The site on this target, a homeobox domain-containing protein from Helobdella robusta, posed a problem of mixed chemistry. Its hydrophobic side chains lay on helices and an adjoining loop, interspersed with acidic, basic and polar groups, so an antibody Fv had to cover nonpolar surface while accommodating nearby charges. All structures and outcomes described here were computed predictions, not laboratory measurements.

Target sequence: RKKKTRTVFSRNQVFQLESIFDLKRYLSSSERAGLATTLRLTETQVKIWFQNRRNKWKRQIASELENTN

Starting Fv: VH: QVQLVESGGGSVQPGRSLRLSCEASGFTFSNSLMHWVRQPPGKGLEWVSSISVSGILSAYADSVKGRFTISRDNARNSLYLQMNSLRLEDTAFYYCAKSNFGNPLDVYAFQYWGQGTLVTVSS VL: QSVLTQPPSASGTPGQRVTISCSGSSSDSGIIFAYWYQQLPGTAPKLLIYRSNKRPSGVPDRFSGSRSGTSASLAISGLRSEDEADYYCAALGKGENNYGVFGTGTKVTVL

Predicted complex (target, then binder):
């Protein structure tokens, strides 16, 4: 059985992606393409990273709202 | 000690350009999110623009999109705001501010501010 | 653009408790998190409250914040003359390009 491979983002790639997510949670197609080029990722890798990160963000909001009461 | 010092304000006619600078010290500039916030005299605060840690992505208020450009030079610990096609309503004190990177819920918790620089747009 | 509405003014005598409300527009689905800033005359704003109810280091505990549904509130207990300032709420916006929405501001006067 072939071993599943998954994208391993470098520490610098994660650092940059996180700081961009802080400012924009949804990228336009041109923004995604530019970011992919700059970080040496595919557009699909960037798209999936942001999809997963938005789900994490929604969970962070829900958890933090529970803590503010 | 964290310091942010704005410069480049002044009086200009409508349609002209100005470039604001913000010089930073006392923290690792390249690891910080940076922001511009403005305040017309006697009025409230308005967010203008923000930039990611390496400058790869920028965000702008609708009122300034296409006219203003935020940029940073991490080697010089400097933040900039290029303001083109200035209008009367752009008259304001302009502040630079920083927020801590690490929690996306704190991106707009501006813990440190400069003292501001005045931009006056008048005929 | 979303607008966060605050009362234009509030007042109290030394030692009193003053509260300031911050409300989203009727078209706004609510305030996710609120942030509060104090602006003393002739100075830059200072962060008082982040994520609705948390204080940065160095902010006295007589400043407190809360959030309920579509609104947020700042309370100043034990009002002092040095609290005379403008106060702004801000909120984390929901839109992709509209991060940080500031309120209309409240002038607090100490009588």

Residues are numbered sequentially along each chain, not by an antibody numbering scheme. Each step combined several mutations on the running best, so individual effects could only be inferred.

Step 1 combined heavy-chain L57R with light-chain I32V/R51K. L57 had packed against target I20, K24 and E31, I32 against target I61, and R51 had formed a salt bridge with target E64. Predicted affinity, with the running best as reference, decreased sharply. R57 kept I20 and hydrogen-bonded to the E31 backbone but left K24, V32 retained I61, and both light-chain salt bridges to E64 disappeared. Placing a charge beside the nonpolar I20 may have been costly.

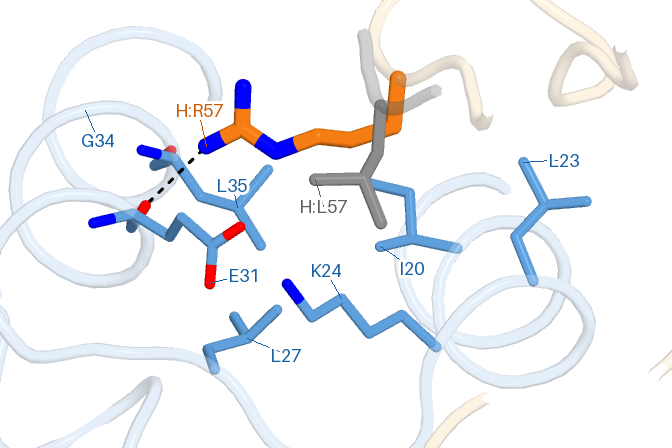
Heavy-chain L57R near target I20, K24, E31 and L35, with the old side chain gray, the new one orange and target residues blue. Each close-up shows one of several predicted models, with close polar atoms joined by dashes; some don't hold up in repeat predictions, and the text doesn't count them.

Step 2 introduced heavy-chain S50G/I56Q/S58I. S50 had rested on target L23 and I56 on target Q16, I20 and T38, while S58 had no stable contact. The mutations left the Fv a much weaker predicted binder. All three new residues only grazed the target, suggesting that polar glutamine replaced isoleucine poorly and that glycine left L23 less covered.

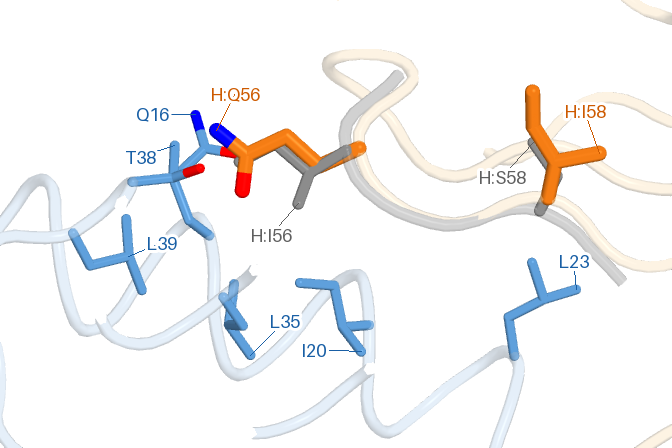
Heavy-chain I56Q/S58I with target Q16, I20, L23, L35, T38 and L39.

Step 3 tested heavy-chain N31I/S50M with light-chain Y99D. N31 had contacted target F15 and S50 target L23, while Y99 had packed against target L23 and R25 and hydrogen-bonded to the L23 backbone. Judged against the running best, the set conferred diminished predicted binding. I31 and M50 kept their partners, but D99 lost contact. Removing the tyrosine ring or crowding position 50 could have been responsible.

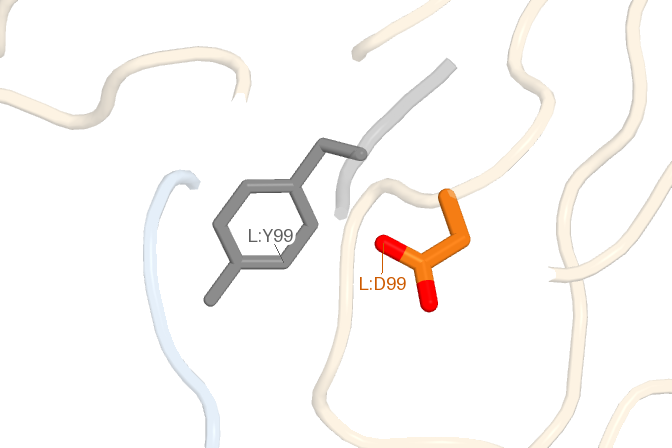
Light-chain Y99D, with the old binder overlaid on the new pose and no target residue near enough to draw.

Step 4 paired heavy-chain S54G with light-chain K54R/G95T. S54 had hydrogen-bonded to target Q16, K54 had formed a salt bridge with target E64, and G95 had brushed target R25. With these mutations the modelled complex was tighter, and it became the running best. G54 bonded to Q16 through its backbone, R54 kept the salt bridge, and T95 made no stable contact. Arginine can engage a carboxylate more extensively than lysine, but the similar contacts left the gain unexplained.

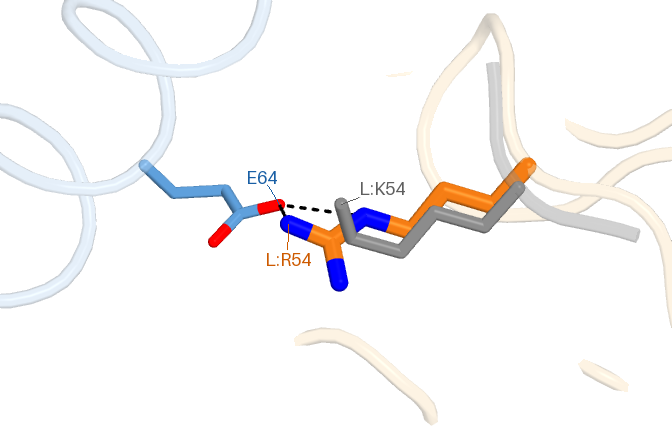
Light-chain K54R with target E64.

Step 5 made heavy-chain S30M/I51W, at residues that had only skimmed target F15 and L23, respectively. Predicted affinity fell steeply relative to the running best. M30 made no stable contact and W51 remained marginal, while heavy-chain S52 lost target I20 and V53 lost target S19. The bulky indole probably displaced this part of CDR-H2.

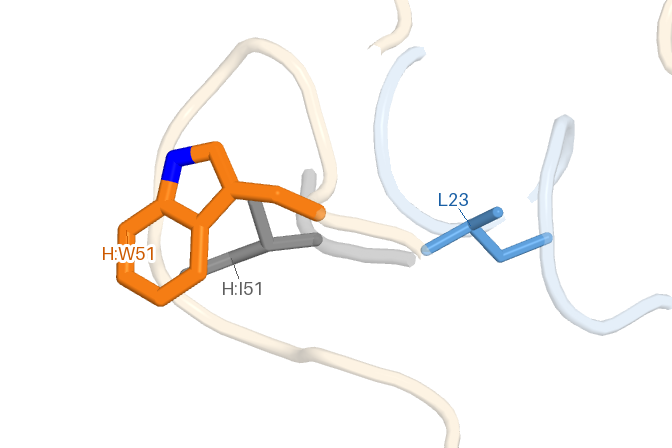
Heavy-chain I51W with target L23.

Step 6 introduced light-chain F33I/R51H/E96I. F33 had covered target E64 and L65, R51 had paired with E64, and E96 had lain against target Y26. The Fv remained about as good a predicted binder. I33 and H51 hardly reached E64, and the light-chain R54 salt bridge also vanished. I96 packed against target R25 and Y26, and heavy-chain N103 and L105 engaged target Q60. Either these gains compensated or the salt bridges contributed little.

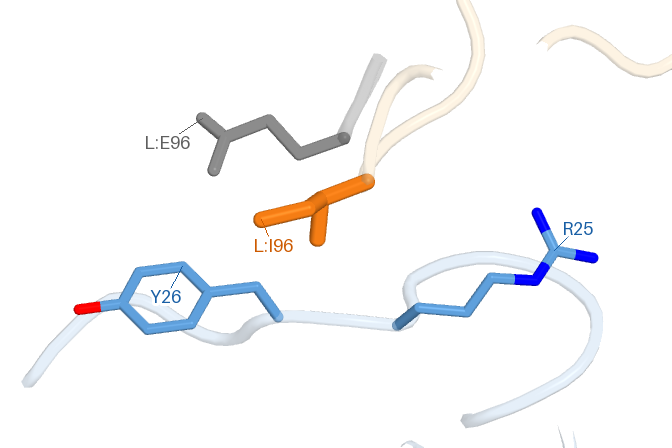
Light-chain E96I with target R25 and Y26.

Step 7 combined heavy-chain S50W/F101W with light-chain E96R. S50 had touched target L23, F101 target F15, E18 and S19, and E96 target Y26. Against the running best, the combination conferred reduced predicted binding. The replacements kept those partners and W50 added target K24, but heavy-chain S52 lost target S19 and I20, and V53 lost its backbone bond to S19. As in step 5, a tryptophan may have pushed CDR-H2 out of place.

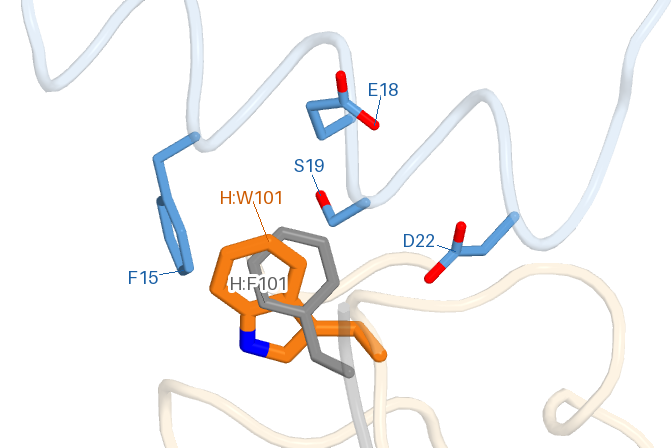
Heavy-chain F101W with target F15, E18, S19 and D22.

Step 8 tested heavy-chain F101Y/L105F. F101 had lain across target F15, E18 and S19, and L105 against target E64. The modelled complex was essentially no different in strength. Y101 preserved its partners and F105 extended to target W57, Q60 and I61, but heavy-chain P104 lost target F21 and D22. The larger ring apparently redistributed packing without net benefit.

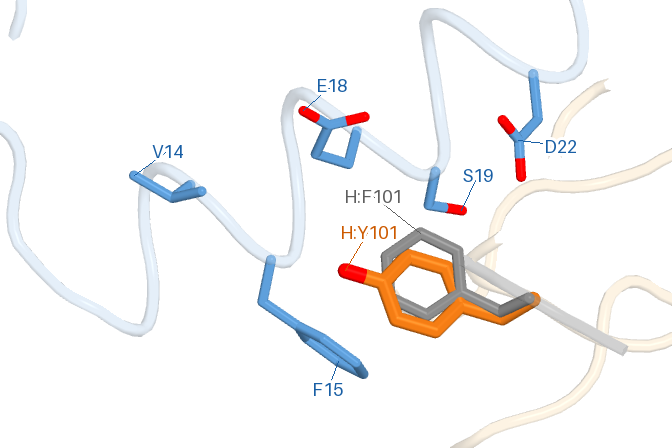
Heavy-chain F101Y with target V14, F15, E18, S19 and D22.

Step 9 joined heavy-chain L57Y to light-chain F33Y/N98R. L57 had contacted target I20, K24 and E31, F33 target E64 and L65, and N98 had grazed target R25. Predicted affinity was maintained near that of the running best. Y57 covered target I20, L23 and K24, Y33 hydrogen-bonded to E64, and R98 had no stable partner. Both E64 salt bridges were again lost, suggesting that they were replaceable.

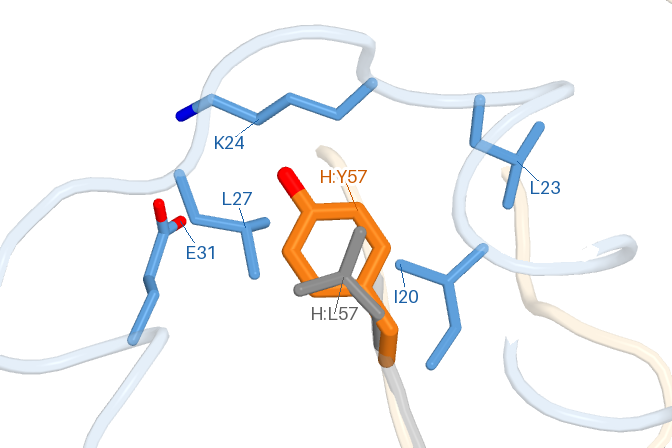
Heavy-chain L57Y with target I20, L23, K24, L27 and E31.

Step 10 made light-chain F33L/G100L. F33 had packed against target E64 and L65, whereas G100 had no stable contact. The pair left the Fv a comparable predicted binder. L33 retained E64, light-chain R67 picked up L65, and L100 stayed off the target. Position 33 therefore seemed not to require a ring.

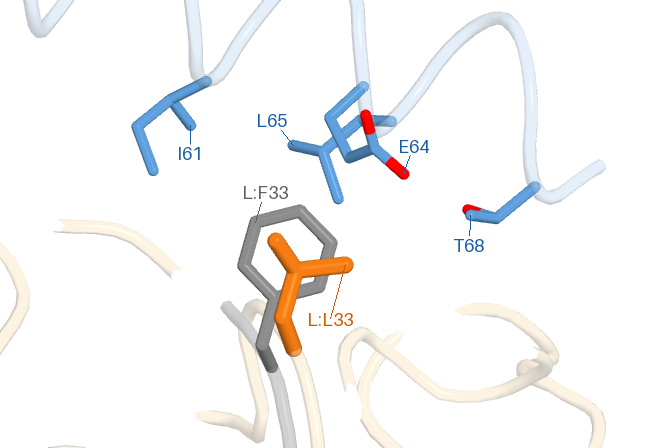
Light-chain F33L with target I61, E64, L65 and T68.

Step 11 combined heavy-chain I56T with light-chain N53R/R54D. I56 had packed against target Q16, I20 and T38, N53 had touched target T68 and bonded to its backbone, and R54 had paired with target E64. Compared with the running best, the set conferred poorer predicted binding. T56 made only glancing contact, R53 bonded to the target N67 backbone, and D54 disengaged, with both E64 salt bridges lost. Because that loss had been tolerated before, weaker packing at 56 or repulsion between D54 and E64 seemed likelier causes.

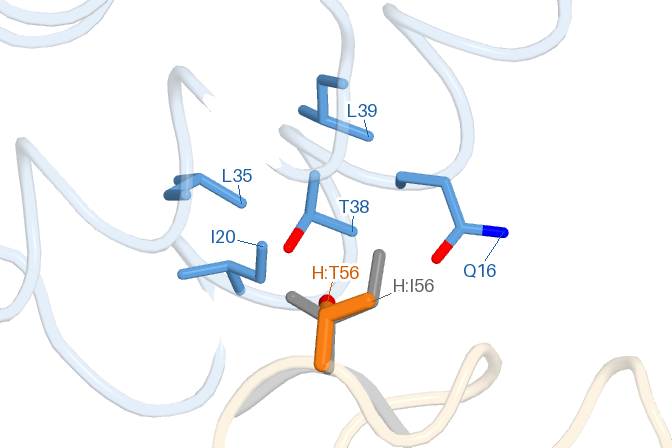
Heavy-chain I56T with target Q16, I20, L35, T38 and L39.

Step 12 introduced heavy-chain S30W/N103I, where the original residues had brushed target F15 and D22, respectively. The modelled complex was about as tight as before. W30 packed against F15, while I103 made no stable contact and light-chain I32 lost target I61. Tolerance of so large a residue at 30 pointed to I51W as the likelier liability in step 5.

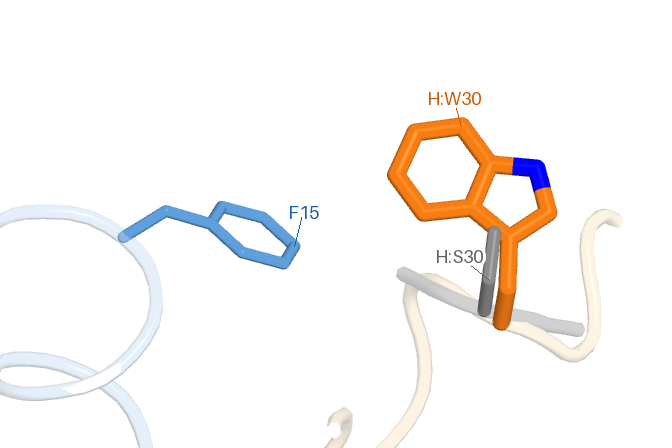
Heavy-chain S30W with target F15.

Step 13 made heavy-chain V53A/V107A. V53 had packed against target F15 and S19, with a backbone hydrogen bond to S19, and V107 against target D22. Predicted affinity increased, and this design became the running best. A53 kept F15 and the hydrogen bond, and A107 kept D22. Heavy-chain G102 gained a backbone bond to D22, and Y108 packed against target L23 and bonded to its backbone. Smaller side chains may have let CDR-H3 settle closer.

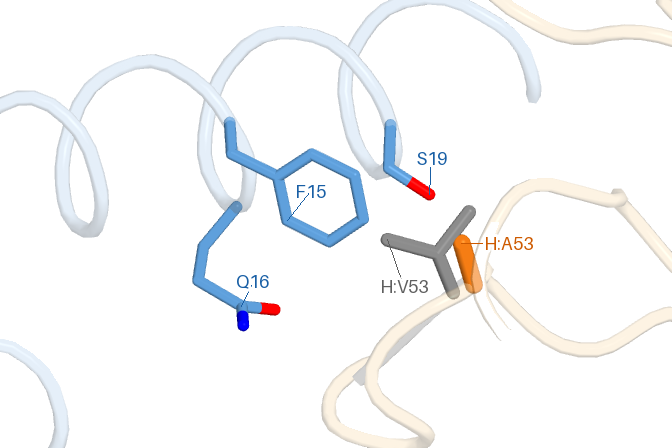
Heavy-chain V53A with target F15, Q16 and S19.

Step 14 paired heavy-chain L57F with light-chain F33W/Y99E. L57 had contacted target I20 and K24, F33 target E64 and L65, and Y99 by now had no stable partner. The mutations left an equally good predicted binder. F57 added target L27 and E31, W33 added target T68, and E99 stayed unengaged, while light-chain L92 lost target W57. Larger rings appeared to fit without adding strength.

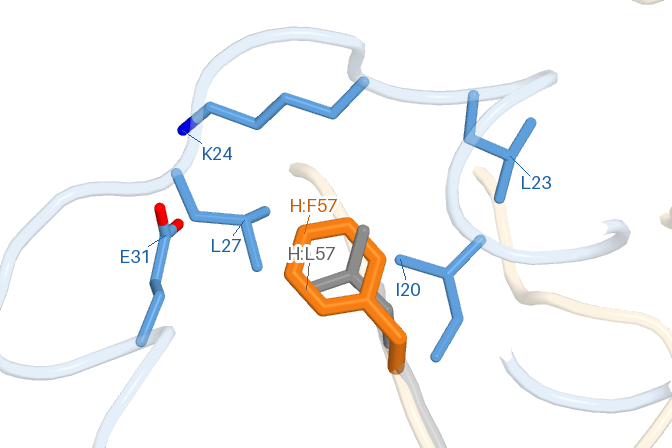
Heavy-chain L57F with target I20, L23, K24, L27 and E31.

Step 15 combined heavy-chain A59V/G102E with light-chain N53W. A59 had no stable contact, G102 had bonded through its backbone to target D22, and N53 had touched target T68. Judged against the running best, the set conferred improved predicted binding and was carried forward. V59 reached target K24, W53 covered target L65 and T68, and heavy-chain L105 and light-chain I32 engaged target I61. This added nonpolar packing plausibly outweighed the disengagement of E102 and the loss of heavy-chain F101 contacts with target F15 and E18.

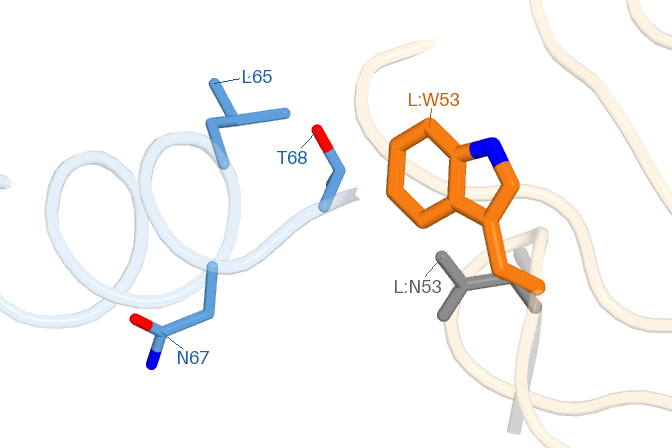
Light-chain N53W with target L65, N67 and T68.

Step 16 tested heavy-chain A53V with light-chain I32F. A53 had touched target F15 and bonded to target S19, and I32 had packed against target I61. The modelled complex showed no clear change in strength. V53 regained packing on S19 and F32 kept I61, though light-chain W53 lost target L65. Since restoring valine carried no evident cost, V107A may have mattered more in step 13.

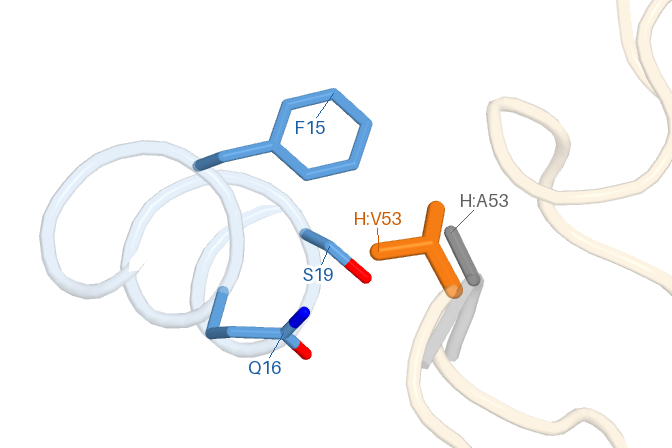
Heavy-chain A53V with target F15, Q16 and S19.

Step 17 introduced heavy-chain I51V with light-chain I32L. I51 had skimmed target L23 and I32 had rested on target I61. Predicted affinity held roughly at the level of the running best. Both replacements reproduced those contacts, as might be expected of conservative aliphatic exchanges.

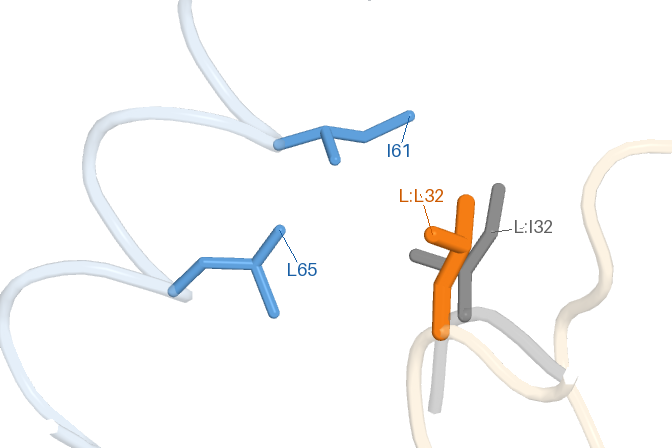
Light-chain I32L with target I61 and L65.

The best design overall came from step 15 and carried heavy-chain V53A/S54G/A59V/G102E/V107A and light-chain N53W/K54R/G95T. Its interface was modelled with confidence, and its predicted binding was far stronger than that of the starting Fv.

Final Fv: VH: QVQLVESGGGSVQPGRSLRLSCEASGFTFSNSLMHWVRQPPGKGLEWVSSISAGGILSVYADSVKGRFTISRDNARNSLYLQMNSLRLEDTAFYYCAKSNFENPLDAYAFQYWGQGTLVTVSS VL: QSVLTQPPSASGTPGQRVTISCSGSSSDSGIIFAYWYQQLPGTAPKLLIYRSWRRPSGVPDRFSGSRSGTSASLAISGLRSEDEADYYCAALGKTENNYGVFGTGTKVTVL

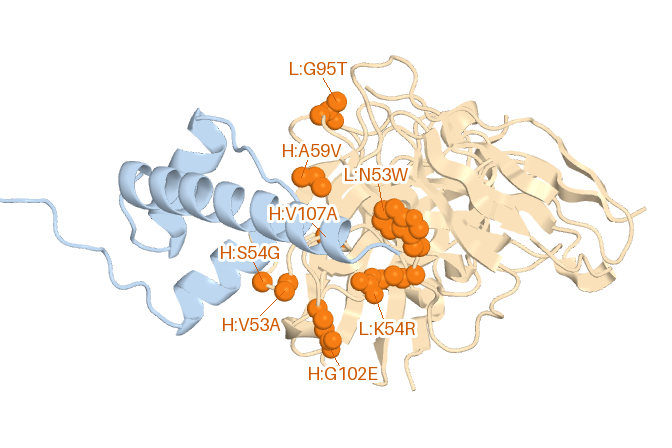
The whole final complex, with the target pale blue, the binder pale orange and side chains that differ from the start as orange spheres.

Taken together, the predictions favored close, largely nonpolar coverage of two target surfaces. Around target F15, S19, I20, L23 and K24, they favored heavy-chain serine at 50, an aliphatic residue at 51, alanine or valine at 53, isoleucine at 56, leucine or an aromatic at 57, and valine at 59. Alanine at heavy-chain 107 accompanied Y108 engaging target L23. Around target W57, I61, E64, L65 and T68, they favored hydrophobic residues at heavy-chain 105 and light-chain 32, 33 and 53, with tryptophan at the last. Light-chain R51 and R54 paired with target E64, although those bridges appeared replaceable, and light-chain 95 to 97 bound the target loop around R25 and Y26 through hydrogen bonds and packing.

The changes to avoid, each seen only alongside other mutations, were glycine or large residues at heavy-chain 50, tryptophan at 51, polar residues at 56, arginine at 57, and an acid at light-chain 54 near target E64. Added bulk alone did not reliably improve predicted binding, and it was disfavored where it appeared to disturb the fit of CDR-H2 against target S19 and I20.